# Refining a nanobody against an Actinomycetes glutaredoxin family protein

The target is a glutaredoxin family protein from Actinomycetes, possibly a single domain of it: MPAALPRIVLVGKPGCHLCEAARATVARVAADTGEEWVEHSILDDQQLHERYWERIPVLLVDGVQVDYWHVDEQRMRAALARGRRL

The starting binder is a nanobody (VHH): QVQLQESGGGLVQAGDSLRLSCAASGRTSSINVMGWFRQAPGKEREFVAGIYVLIGITHYADFVKGRFTISRDNVKNTVYLQMNSLKPEDTAVYYCAALASYDEGGPLVLPVYWGQGTQVTVSS

Folding the sequences together gives this model.
Amino acid sequence: MPAALPRIVLVGKPGCHLCEAARATVARVAADTGEEWVEHSILDDQQLHERYWERIPVLLVDGVQVDYWHVDEQRMRAALARGRRL
Amino acid sequence: QVQLQESGGGLVQAGDSLRLSCAASGRTSSINVMGWFRQAPGKEREFVAGIYVLIGITHYADFVKGRFTISRDNVKNTVYLQMNSLKPEDTAVYYCAALASYDEGGPLVLPVYWGQGTQVTVSS
Repeated sequence: MPAALPRIVLVGKPGCHLCEAARATVARVAADTGEEWVEHSILDDQQLHERYWERIPVLLVDGVQVDYWHVDEQRMRAALARGRRL
Repeated sequence: QVQLQESGGGLVQAGDSLRLSCAASGRTSSINVMGWFRQAPGKEREFVAGIYVLIGITHYADFVKGRFTISRDNVKNTVYLQMNSLKPEDTAVYYCAALASYDEGGPLVLPVYWGQGTQVTVSS
């Protein structure tokens, strides 16, 4: 199967304790559901910094913000369950 | 409710460049993700490049290797695929796709829209 656009995006930064916890949850759920995910740092993108610096980590599923600061596993799974892949 | 129209395909030689455009119309404010896919004869459709509209993050398939760039003009609601250093294996129909939402308070419904495709042919 060719690679698909990742449905899961985590916006955070290095050295962020909340981001570490979110990353662990995202990695586990992504593996469990067979979904790919990517992480982007606000340190590498001025627009991300301006938009999210107060809210990291931010979880987006299919381009929609699902959670910030703390990732709720059940909300993440629900968002993945409703969606369609491109 | 969203219509996508690709343009810019054609016949070129290996090493040439092409720029594909995808104009979105209709309820474009609901679009969350846009992307390009391609399908060569006898093969499955495959992802090429995508952009998460509100956050501006881009993602590329590994085979792109820096040769293609996706970009978006928010004013025109148009997404572009700049294709450089084209190879015969890039020959395919290229499709634009959009993922949208219409949620007004409940769980999101995430419809997918596809363009009709534009042919890119790269001769050796």

The target site includes an N-terminal stretch around Leu5, a hydrophobic patch where helix residues Leu48 and Tyr52 meet strand residue Leu60, a loop at Asp62 and Gly63, and the tail from Arg82 to Leu86. Numbering is sequential along each chain and follows no antibody scheme.

All structures and binding effects described here are model predictions, not experimental findings. Each mutant is made from, and compared with, the best design so far, called the working design.

## 1. Y52R

The binder's Tyr52, in CDR2, rests against target Leu5 and Val9 and hydrogen bonds to the backbone of Pro6. With arginine here, the nanobody is predicted to bind much more weakly, and tyrosine stays.

No reliable pose emerges, so the new contacts are unknown. A flexible, charged chain is probably a poor substitute for a ring that covers nonpolar surface while holding a hydroxyl in place.

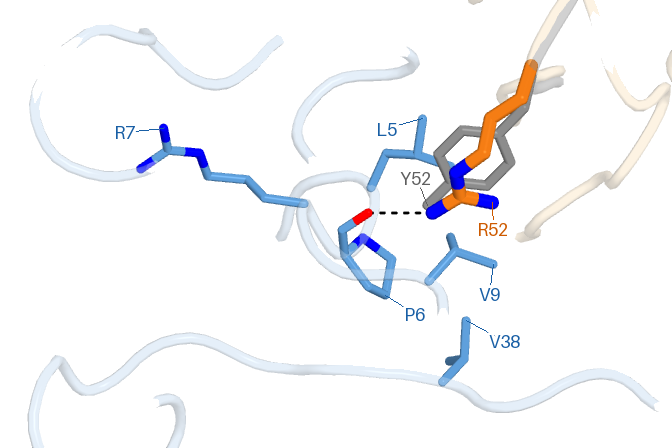
Y52R near target Leu5, Pro6 and Val9, with the old side chain in gray, the new one in orange and target residues in blue. Dashes in these pictures mark polar contacts in a single prediction; the text goes by what most predictions agree on, which may be fewer bonds.

## 2. L99Y

Leu99 in CDR3 touches target Asp62 and Leu86. The tyrosine mutant comes out behind in the prediction and is set aside.

The model cannot place this nanobody with confidence. One possibility is that a rigid, partly polar ring fits between the target's loop and tail less well than leucine does.

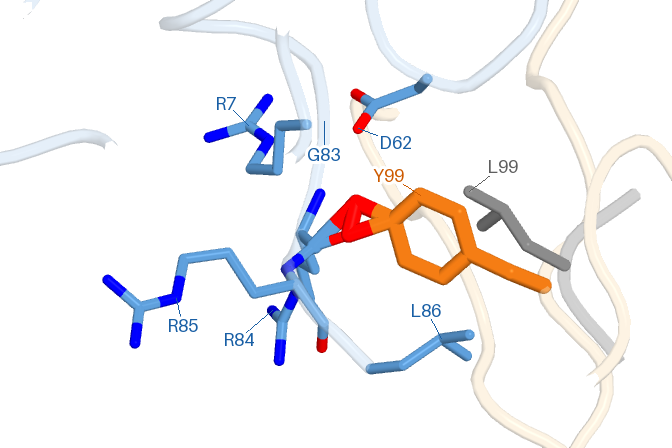
L99Y beside target Asp62 and the tail from Gly83 to Leu86.

## 3. N32L

Asn32 in CDR1 lies against target Gly63. Changing it to leucine is computed to be unfavorable, so asparagine remains.

Leu32 touches target Val64 instead. The loop at Gly63 presents polar backbone groups, which may suit a small polar neighbor better than a hydrocarbon.

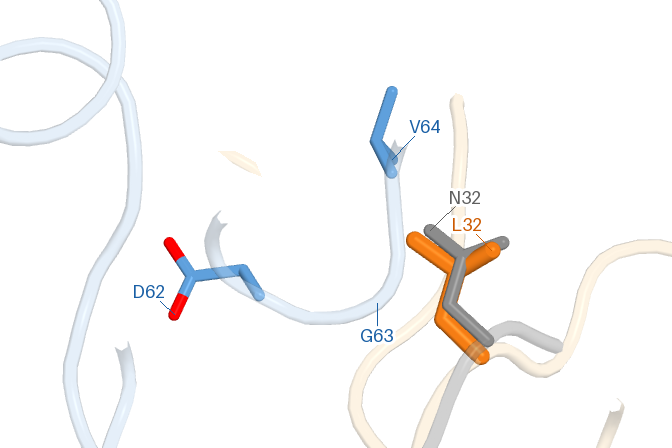
N32L with target Asp62, Gly63 and Val64.

## 4. L110F

Leu110 in CDR3 contacts target Asp62 and Arg82. With phenylalanine here, the mutant is predicted to bind more tightly and becomes the working design.

Phe110 keeps those partners and reaches target Gly83 and Arg84. The binder's Leu99 also meets Arg84, while its Leu108 leaves Arg82. The broad ring likely helps by covering more of the tail, where glycine backbone and the nonpolar stems of arginines offer surface to lie against.

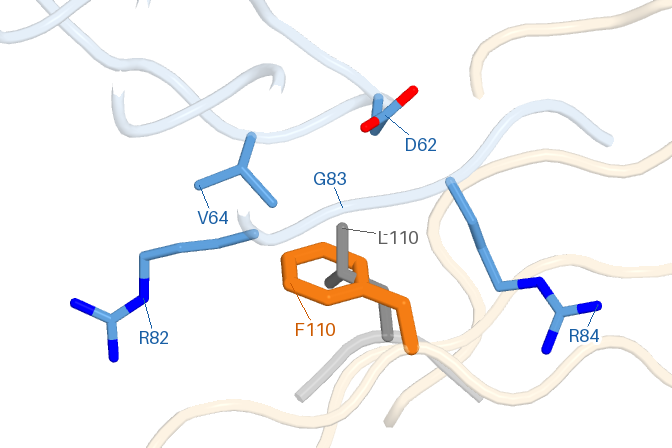
L110F among target Asp62, Val64, Arg82, Gly83 and Arg84.

## 5. N32W

In the working design, the binder's Asn32 touches target Gly63 and also hydrogen bonds to the backbone of target Asp62. Tryptophan is predicted to destabilize the complex severely and is not kept.

There is no dependable structure to inspect. Tryptophan may be too bulky so near the loop and, like leucine, it lacks asparagine's compact polar group.

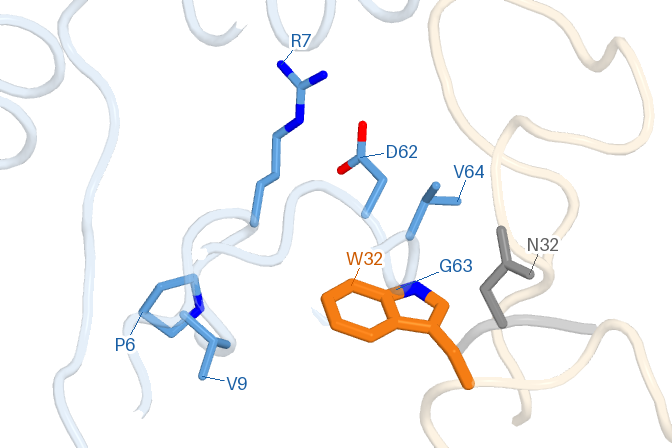
W32 and the original side chain in N32W, near target Pro6, Val9, Asp62 and Gly63.

## 6. V33I

Val33 in CDR1 touches Leu5 and Leu86, from opposite ends of the target chain. Isoleucine comes out ahead in the prediction, and V33I joins L110F in the working design.

Ile33 holds both leucines and extends to target Asp62 and Gly63. Its extra carbon plausibly fills a small gap while preserving valine's branched shape.

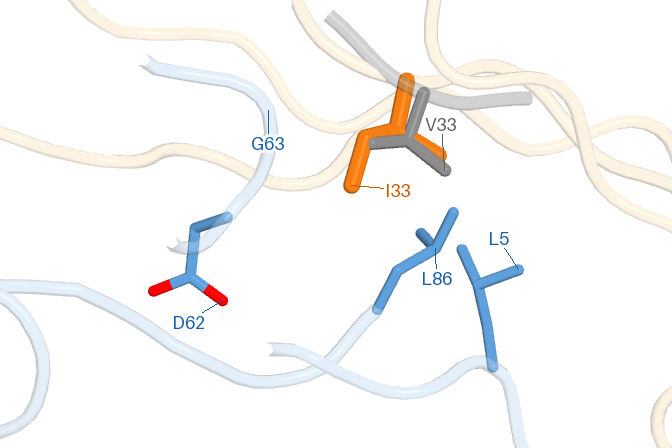
V33I with target Leu5, Asp62, Gly63 and Leu86.

## 7. H59V

His59 in CDR2 sits against target Leu5 and Pro6. The valine mutant scores about level with the working design, which keeps histidine.

Val59 retains only Pro6, and elsewhere the binder's own Asp62 picks up target Met1. These shifts may offset each other, or histidine's contact with Leu5 may simply contribute little.

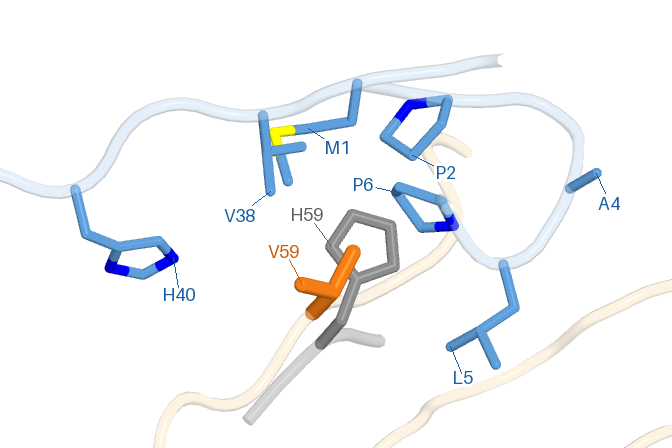
H59V near target Met1, Leu5, Pro6 and His40.

## 8. I33Y

The binder's Ile33 is surrounded by target Leu5, Asp62, Gly63 and Leu86. Tyrosine in its place is computed to be highly unfavorable, so isoleucine stays.

The prediction settles on no trustworthy pose. A space that accepts valine and favors isoleucine is probably too confined for a long aromatic side chain.

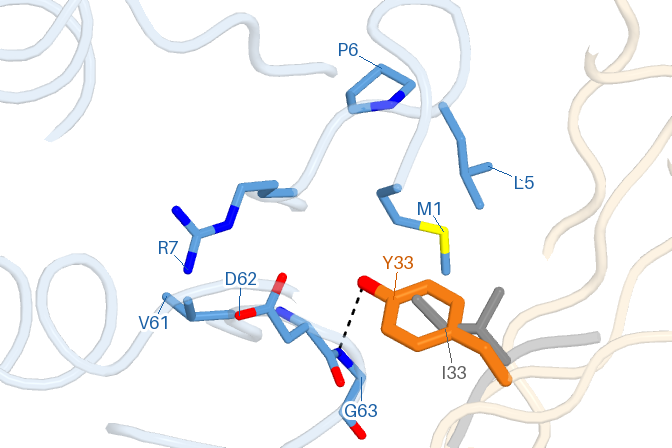
I33Y with target Leu5, Pro6, Asp62 and Gly63.

## 9. P111E

Pro111 in CDR3 only grazes target Arg84. Glutamate here is predicted to stabilize the complex, and the working design becomes V33I/L110F/P111E.

Although the charges are complementary, Glu111 also only grazes Arg84. Elsewhere, framework Phe47 gains a backbone-to-backbone hydrogen bond with target Ala3, binder Leu108 meets target Val64, and binder Phe110 loses target Asp62. The benefit may come from removing proline's backbone constraint and letting CDR3 settle differently.

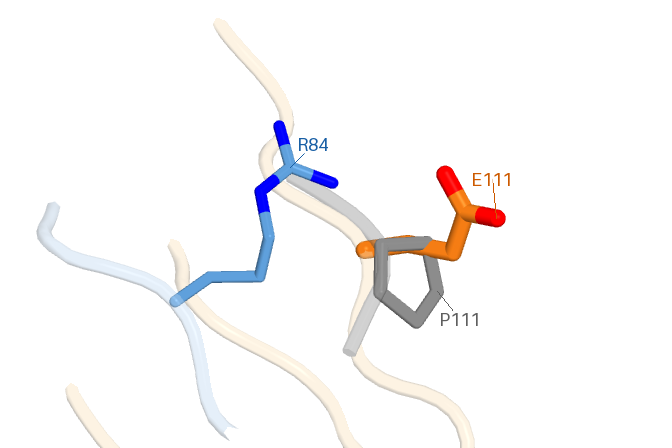
P111E beside target Arg84.

## 10. L99H

The binder's Leu99 lies against target Asp62 and Leu86. With histidine here, the mutant scores far below the working design and is dropped.

His99 keeps both contacts and hydrogen bonds to the backbone of target Arg84, which also forms a salt bridge with binder Glu111. However, binder Asn32 loses its hydrogen bond to target Asp62, and binder Phe47 loses both its bond and its packing with Ala3. Taken with L99Y, this suggests that the position prefers an aliphatic side chain to a polar ring. New polar bonds need not repay the cost of shedding water and disturbing other contacts.

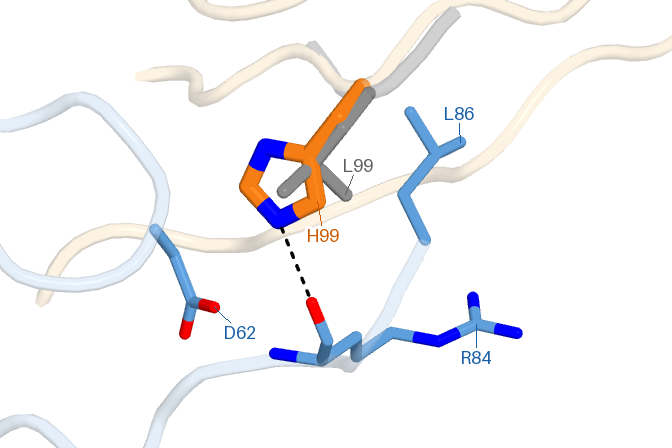
L99H with target Asp62, Arg84 and Leu86.

## 11. T58A

Thr58 in CDR2 makes only marginal contact with target His40. The alanine mutant is predicted to bind more tightly, and T58A is carried forward.

Ala58 is just as peripheral, but nearby binder Ile55 gains contact with target Val11 and recovers the contact with Leu48 seen at the start. The effect is probably indirect, with the smaller residue allowing CDR2 to sit closer to the hydrophobic patch.

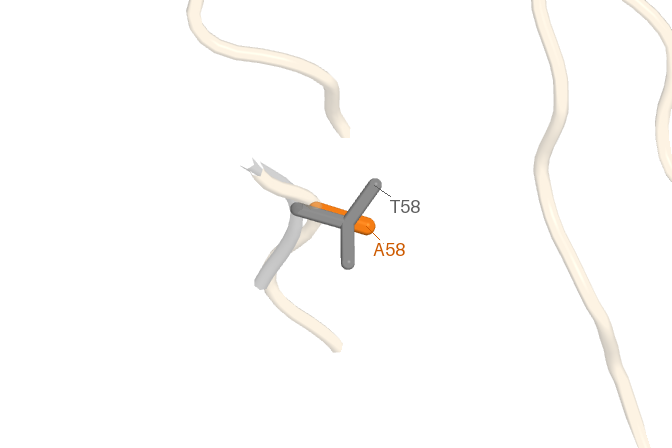
T58A, with no target residue close enough to be drawn.

## 12. Y52G

The binder's Tyr52 still covers target Leu5 and Val9 and bonds to the Pro6 backbone. The glycine mutant comes out far behind in the prediction, leaving the working design unchanged.

Gly52 has no persistent target contact. Framework Glu44 and Glu46 also lose target Pro2, and Phe47 loses its backbone bond to target Ala3. Since arginine fares badly too, the tyrosine seems to help anchor the target's N-terminal stretch in a way that length alone cannot.

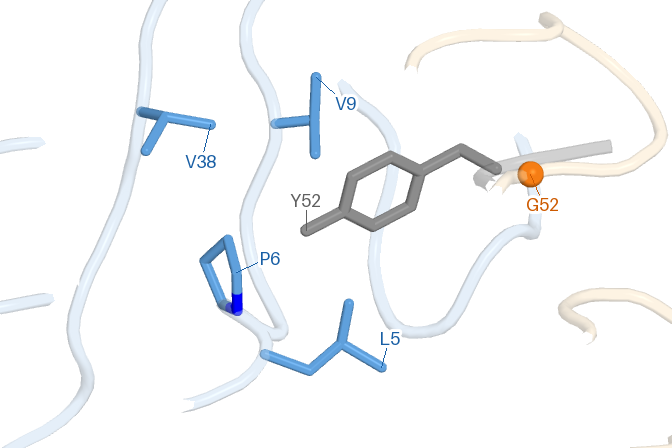
Y52G near target Leu5, Pro6, Val9 and Val38.

## 13. L108A

Leu108 in CDR3 touches target Val64. Trimming it to alanine is computed to be roughly neutral, and leucine is retained.

Ala108 makes no lasting contact, and binder Asn32 loses its hydrogen bond to target Asp62. Neither interaction appears essential in this setting, a reminder that a visible contact may contribute little.

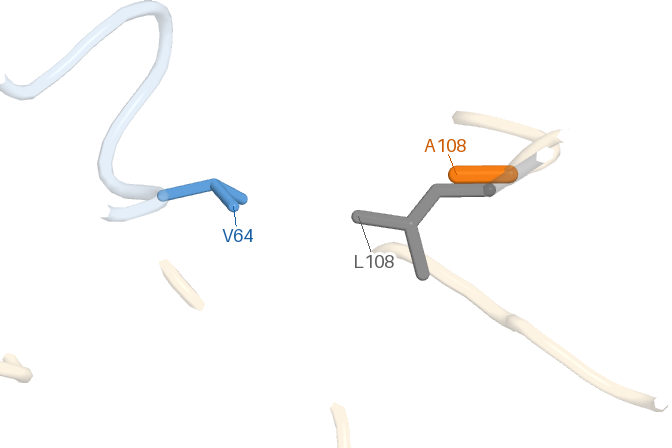
L108A beside target Val64.

## 14. I55S

Ile55 in CDR2 nestles among target Val11, Leu48, Tyr52 and Leu60. Serine is predicted to destabilize the complex greatly and is rejected.

Ser55 merely brushes target Leu48 and Tyr52. Binder Leu54 gains contact with target Arg51, but framework Glu44 loses Pro2 and Phe47 loses its backbone bond to Ala3. A short polar side chain likely leaves the hydrophobic patch unfilled.

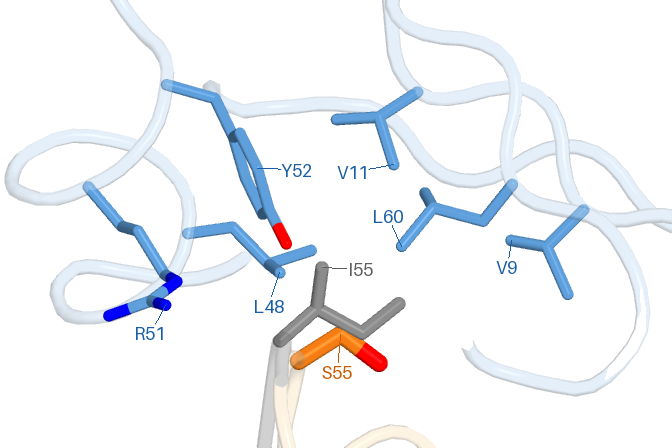
I55S among target Val11, Leu48, Tyr52 and Leu60.

## 15. N32T

The binder's Asn32 bonds to the backbone of target Asp62 and touches Gly63. Threonine leaves predicted binding about the same, so the working design keeps asparagine.

Thr32 preserves both interactions and adds target Val64. Set beside leucine and tryptophan, it suggests that small size and polarity together suit this position.

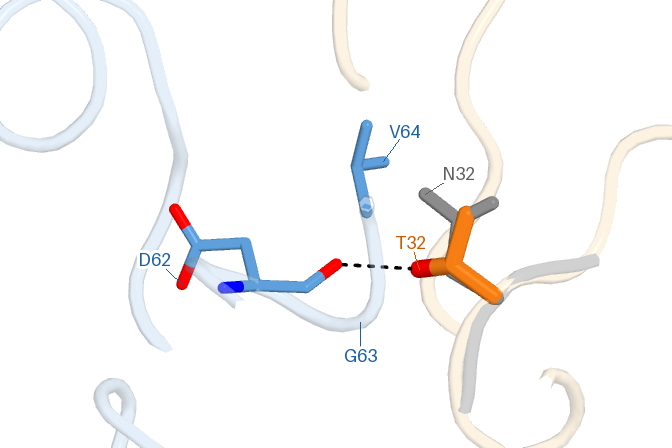
N32T with target Asp62, Gly63 and Val64.

## 16. E111Q

Glu111 in CDR3 lightly touches target Arg84. The glutamine mutant comes out about even in the prediction, and glutamate stays.

Gln111 has no consistent target contact. That a neutral residue does as well supports the inference that P111E helps by removing proline, with charge playing little part.

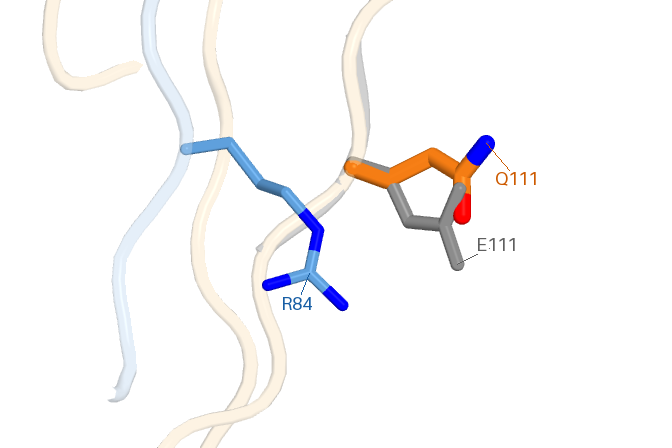
E111Q beside target Arg84.

## The final design and what the target wants

The best design is V33I/T58A/L110F/P111E, which has a confidently modelled interface and is predicted to bind much more tightly than the starting nanobody.

Its sequence is: QVQLQESGGGLVQAGDSLRLSCAASGRTSSINIMGWFRQAPGKEREFVAGIYVLIGIAHYADFVKGRFTISRDNVKNTVYLQMNSLKPEDTAVYYCAALASYDEGGPLVFEVYWGQGTQVTVSS

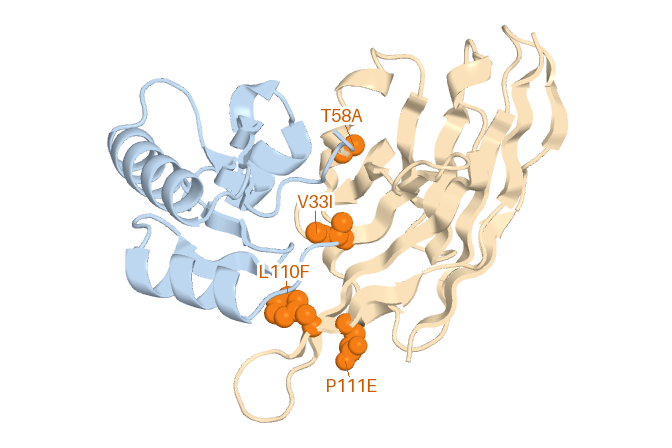
The whole final complex, with the target in pale blue, the binder in pale orange and side chains that differ from the start as orange spheres.

The predictions favor a binder built around well-fitted hydrophobic side chains. In CDR2, Tyr52 supplies a ring for target Leu5 and Val9 and a hydrogen bond to the Pro6 backbone, while Ile55 fills the patch between helix and strands. Framework Phe47 lines the target's N-terminal stretch, although no mutant tests it directly.

Against the target's Asp62 loop and tail, the favored binder residues are isoleucine at 33, leucine at 99 and phenylalanine at 110, with a small polar asparagine or threonine at 32. At the margins, the predictions prefer alanine to threonine at 58, and glutamate or glutamine to proline at 111, probably for their effects on loop shape. Binder positions 59 and 108 tolerate the smaller residues tried.

The predictions argue against replacing the binder's Tyr52, making 55 small and polar, putting leucine or tryptophan at 32, or placing polar rings at 33 or 99, even when the change offers a new hydrogen bond.